# Substitutions in a minibinder against UreE

The target was the urease accessory protein UreE from Lederbergia.

Target sequence: MIVEQILTNIEDMERAEIERRHIEKVYLESANLVKRIQRVKTDHGKEIGIRLKNPRDLIAGDVLYMDDKNLIMVDVLSDDLLVISPRNMYEMGNIAHQLGNRHLPAQFEDDVMLVQYDYLIEELLQELNIPFKREERKVRQAFRHIGHSHG

Starting binder sequence: MSLEELLKEARKLLKEFSADLNELHDRFFEAALKVIKKNGGNLTNKEYRKAIDEALEEFEKKYDYGQAQWIAGFLLFLVKKYLESKKQ

Every structure and binding outcome described here was computed, not measured.

## 1. L6V

L6V, in the binder's first helix, was predicted to be deleterious. L6 had rested against target M89, whereas the valine variant could not be placed reliably on UreE. Valine is shorter than leucine and less at home in a helix, so it may have failed to reach the methionine. The starting design remained the incumbent.

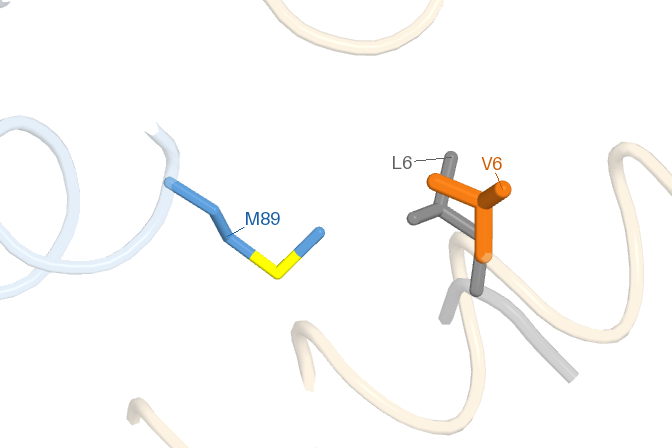
L6V beside target M89, with the old side chain gray, the new one orange and the target in blue. Here and below, any dashes link polar atoms that lie close in one sampled model; some don't hold up in repeat predictions, and the text doesn't count them.

## 2. L6A

L6A also left the design less likely to bind, by the model, and was dropped. Again no dependable complex emerged. Alanine suits helices well, so the likelier explanation for both results was the loss of a side chain long enough to cover target M89.

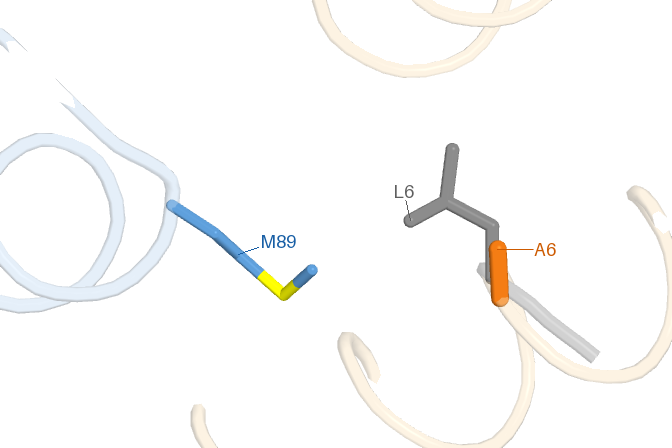
L6A near target M89, with the variant laid onto the earlier design's pose.

## 3. G66D

G66D, in the loop before binder helix 4, was predicted to be deleterious and was not kept. G66 had only grazed target G100, H103 and I146, and with aspartate the binding mode became uncertain. A carboxylate there may have been partly shielded from water without finding a partner to compensate.

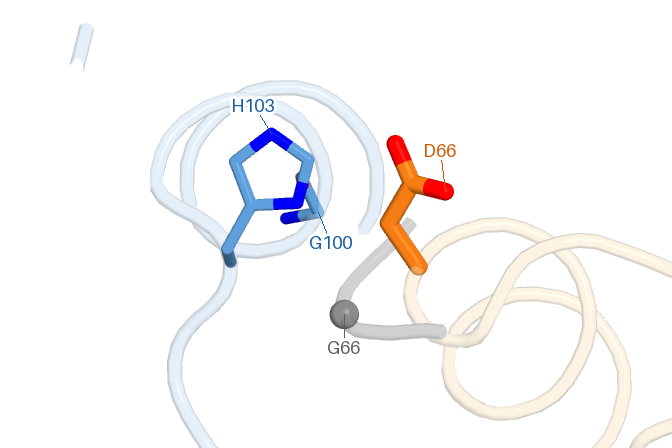
G66D with target G100 and H103.

## 4. K80N

K80N, in helix 4, made the design more likely to bind, by the model. K80 had lain against target D110 and D111 without forming a salt bridge. Asparagine stayed against D110 and hydrogen-bonded to its backbone, suggesting that a short amide fitted better than a long, flexible cation. Elsewhere, binder W70 gained contact with target M92, and binder F77 with target D111. This variant became the incumbent.

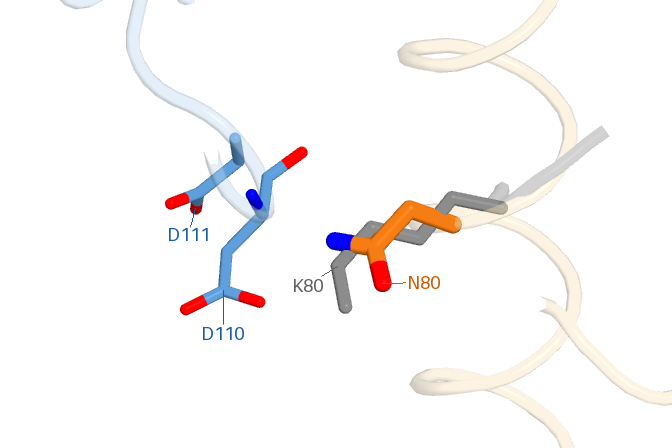
K80N with target D110 and D111.

## 5. A10G+L13I+E84K

A10G+L13I+E84K was predicted to be beneficial, and all three substitutions were carried forward. In helix 1, G10 only brushed target M89, as alanine had, and I13 kept leucine's contacts with target M89 and Y90. In helix 4, E84 had put a negative charge near target D111. K84 formed a salt bridge with that aspartate, while binder K81 lost its own bridge to it. Turning repulsion into attraction was a plausible source of the gain, but no variant isolated it.

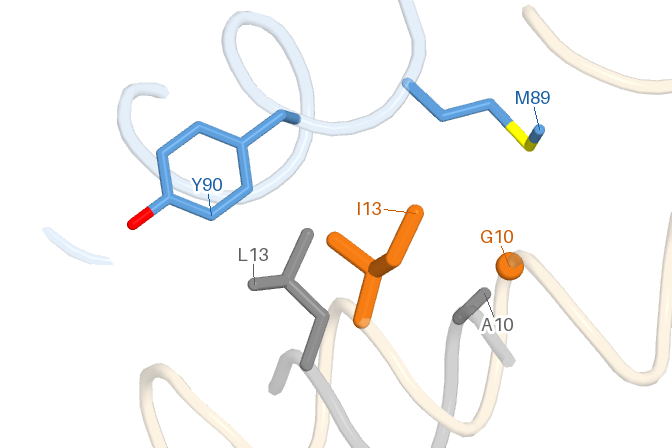
L13I and A10G with target M89 and Y90.

## 6. W70H

With W70H in helix 4, the design was far less likely to bind, by the model, and the incumbent stood. The tryptophan had nestled among target M92, I95, A96, L99, G100, A106, F108, M113 and V115, hydrogen-bonding to the backbone of target L104. Histidine preserved that bond but packed against only A96, L99 and G100. Binder Y65 also lost its packing with target R144, and binder Q69 with target A106 and F108. The smaller, more polar ring apparently left a hydrophobic pocket underfilled.

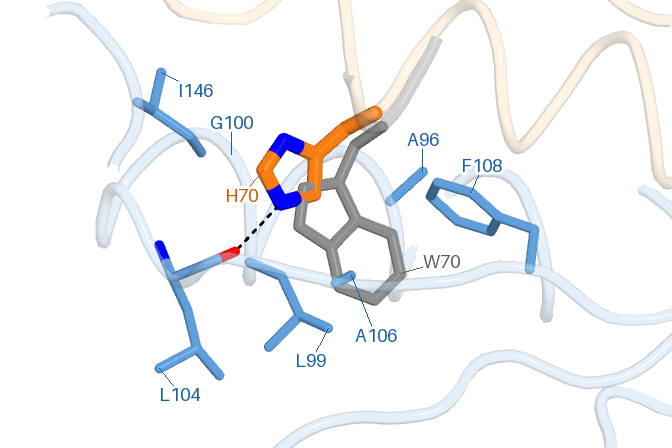
W70H among target A96, L99, G100, L104, A106, F108 and I146.

## 7. G10V+Q67S+K84H

G10V+Q67S+K84H was predicted to be strongly deleterious and was discarded. No trustworthy complex was obtained. In the incumbent's helix 4, Q67 had touched target G100 and hydrogen-bonded to target N101, while K84 had paired with target D111. Serine may have been too short, and a mostly uncharged histidine a poor partner for aspartate. Valine also added bulk to helix 1 near target M89. The blame could not be divided among the three.

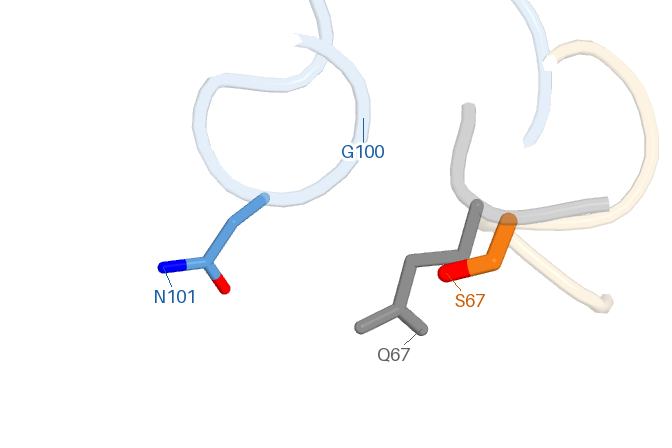
Q67S with target G100 and N101.

## 8. R49P+E60R+F77N

By the model, R49P+E60R+F77N was much less likely to bind than the incumbent, which was retained. The variant had no convincing placement on UreE. In binder helix 3, R49 had hydrogen-bonded to the backbone of target F108, and E60 had formed a salt bridge with target R144. In helix 4, F77 had leaned on target P86, N88 and M92. Any of the changes could have hurt: proline disrupts helices, R60 would face a like charge, and asparagine lacks phenylalanine's broad nonpolar face.

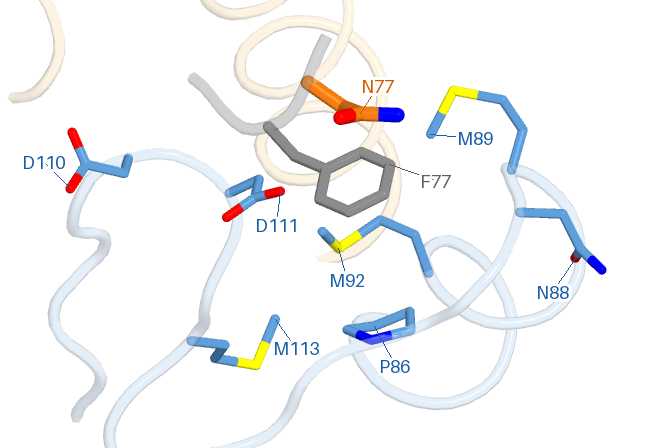
F77N with target P86, N88, M89, M92, D110, D111 and M113.

## 9. L76A

The prediction for L76A, in helix 4, was strongly deleterious, so leucine stayed. L76 had made only glancing contact with target F108. Alanine made no lasting contact, and binder R49 lost its hydrogen bond to the F108 backbone. So little direct contact hardly explained so large an effect. Leucine may have braced the binder's helices against each other and thereby positioned R49.

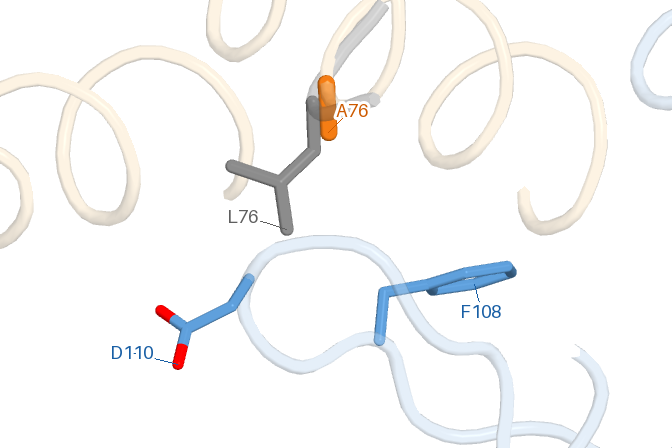
L76A with target F108 and D110.

## 10. W70I

W70I made binding far less likely, by the model, and was rejected. Tryptophan had filled the pocket around target L99 and F108, but with isoleucine the binder found no well-defined position. Hydrophobicity alone seemed insufficient, since isoleucine has neither the wide ring nor a side-chain donor for the backbone of target L104.

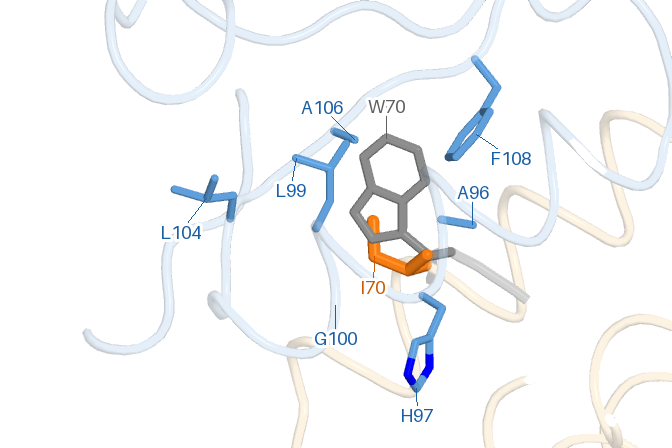
W70I among target A96, H97, L99, G100, L104, A106 and F108.

## 11. W70Y

W70Y was predicted to be deleterious, though less severely than histidine or isoleucine. Tyrosine kept the hydrogen bond to the target L104 backbone and contacted target A96, L99, G100, L104, A106, F108 and M113. It no longer reached target M92, I95 or V115, and binder Q69 lost its packing against target A106 and F108. A large aromatic ring with a donor appeared to replace the indole only in part, and W70 was kept.

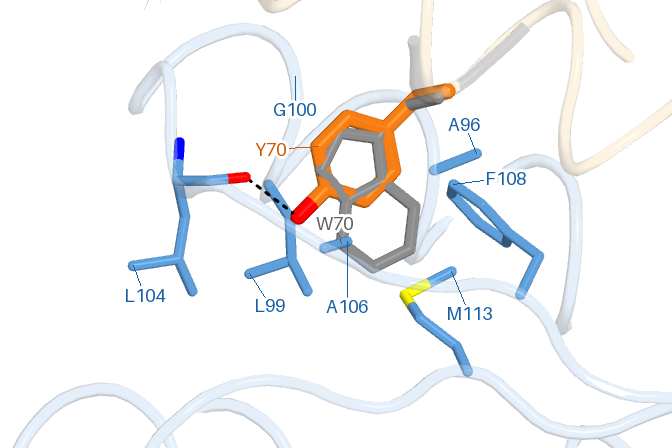
W70Y among target A96, L99, G100, L104, A106, F108 and M113.

## 12. N80L

The N80L variant was less likely to bind, by the model, and did not displace the incumbent. Leucine still touched target D110 but could not make asparagine's hydrogen bond to its backbone. Because the side chains are similar in size, this pointed to the polar amide as the useful feature beside that acidic loop.

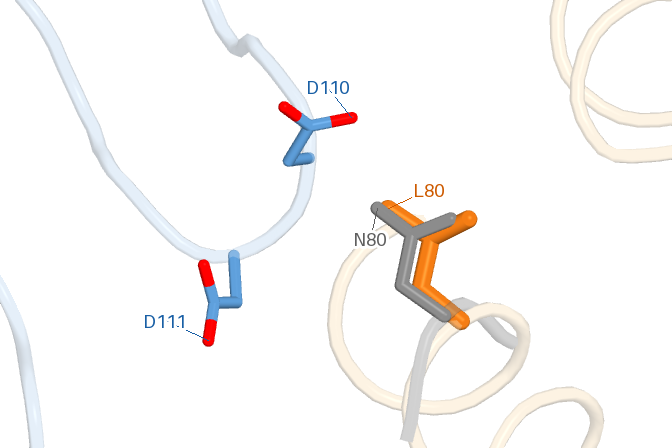
N80L with target D110 and D111.

## 13. L14F

In helix 1, L14F was predicted to be deleterious and was set aside. Leucine had sat against target G93, and phenylalanine extended that contact to target A96 and H97. The contacts therefore did not explain the outcome. The rigid ring may have crowded its neighbours even as it touched more of the target.

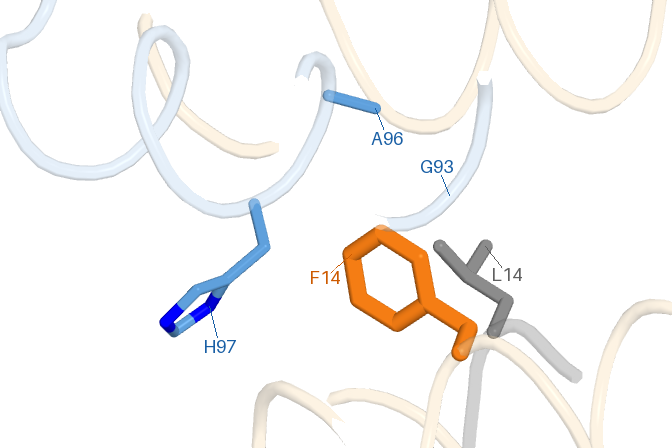
L14F with target G93, A96 and H97.

## 14. G66P

G66P was predicted to be beneficial and gave the new incumbent. Where glycine had skimmed target G100 and H103, proline settled against H103. Binder Q69 gained a hydrogen bond to the target R144 backbone and contact with target I146, and binder K81 reached target M89. In exchange, hydrogen bonds from binder D64 to target H103 and from binder Q67 to target N101 disappeared, as did binder Y65's contact with R144. Proline probably stiffened the loop and, unlike aspartate, offered the histidine an uncharged surface.

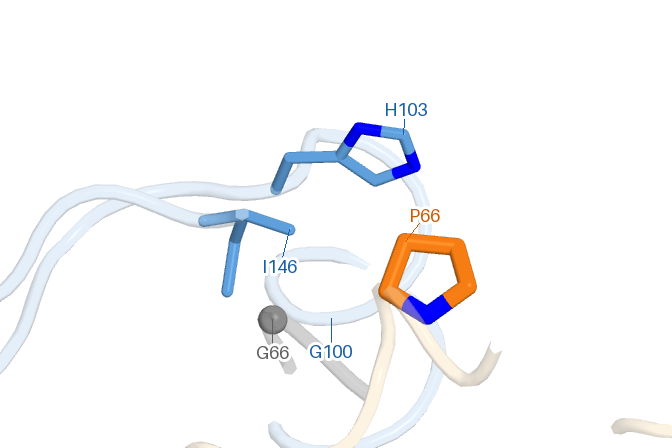
G66P with target G100, H103 and I146.

## 15. E60Q

E60Q was predicted to be roughly neutral, so the incumbent kept E60. Glutamine gave up the salt bridge with target R144 and only grazed target I146 and G147. Binder Q69 also lost its bond to the R144 backbone. These links seemed to contribute little, as often happens when water competes for polar groups.

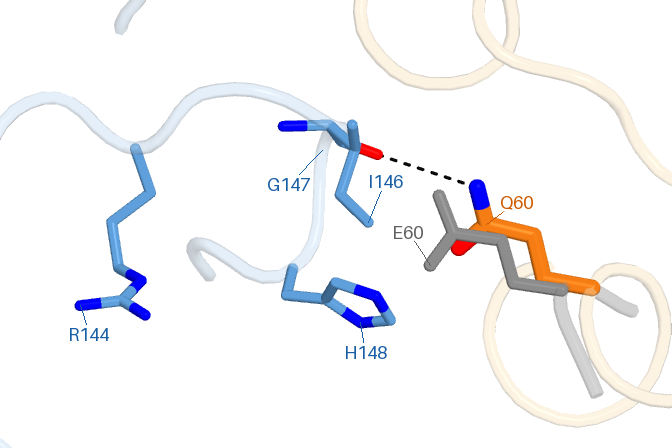
E60Q with target R144, I146, G147 and H148.

## 16. R49S+E60Q+P66S

R49S+E60Q+P66S was far less likely to bind, by the model, and was not adopted. Neither S49 nor Q60 held a stable contact, removing the links to target F108 and R144. S66 touched target H103 and hydrogen-bonded to its backbone, while binder D64 and Q67 regained their bonds to target H103 and N101, respectively. However, binder Q69 lost target R144 and I146, and binder F77 lost target M89. Since E60Q alone had been about neutral, the damage probably came from R49S, P66S or the combination.

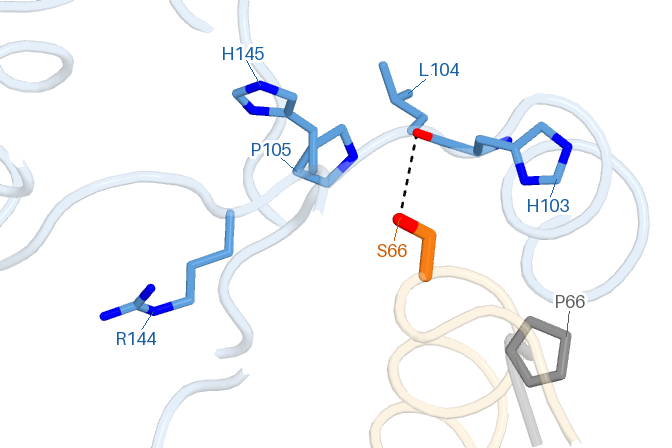
P66S with target H103, L104, P105, R144 and H145, the old binder laid onto the new pose.

## 17. N80P

N80P was predicted to be strongly deleterious, leaving the incumbent unchanged. Proline lost asparagine's hydrogen bond to target D110 and made no persistent contact. Binder F77 shifted from target M89 to target P86 and M113, binder K81 left M89, and binder Q69 lost its bond to target R144, although binder L14 gained contact with target G93. A proline within helix 4 probably distorted it, which would explain why it cost more than leucine.

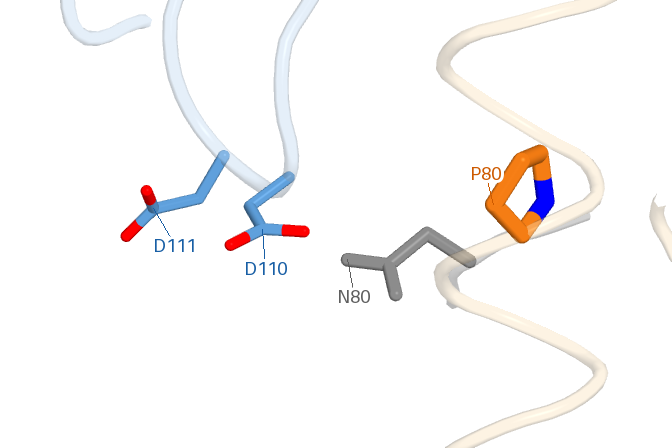
N80P with target D110 and D111.

## The final design and what the predictions favored

The best design overall was variant 14, carrying A10G+L13I+G66P+K80N+E84K. By the model, it was far more likely to bind than the starting design, and its interface was predicted with confidence.

Final binder sequence: MSLEELLKEGRKILKEFSADLNELHDRFFEAALKVIKKNGGNLTNKEYRKAIDEALEEFEKKYDYPQAQWIAGFLLFLVNKYLKSKKQ

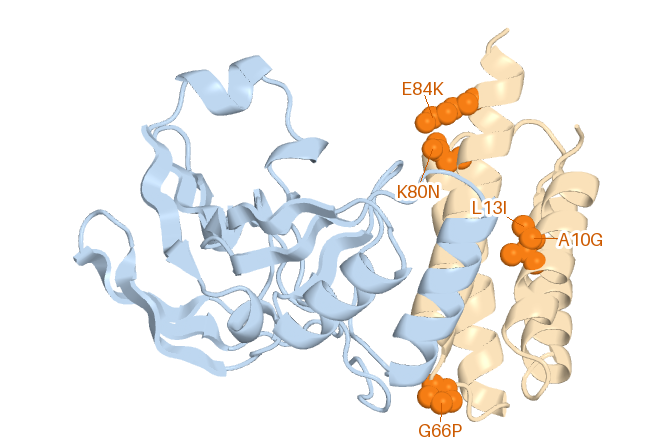
The whole final complex, with the target pale blue, the binder pale orange and side chains that differ from the start as orange spheres.

The predictions favored an interface anchored by tryptophan at binder position 70, filling the hydrophobic pocket around target L99 and F108 while donating a hydrogen bond to the target L104 backbone. Nonpolar binder residues L6, I13, F17, F74, F77 and L78 covered the target helix from M89 to H97, with leucine preferred over shorter side chains at position 6. Binder L76 mattered too, perhaps as internal support.

Around that core, the model preferred proline at binder position 66 against target H103, and asparagine at position 80 for the target D110 backbone. Binder K84 complemented target D111 and binder R49 bonded to the target F108 backbone, though neither position was tested alone. The salt bridge from binder E60 appeared dispensable.

The predictions argued against smaller side chains at binder positions 6, 70 and 76, aspartate at 66, phenylalanine at 14, and leucine or especially proline at 80.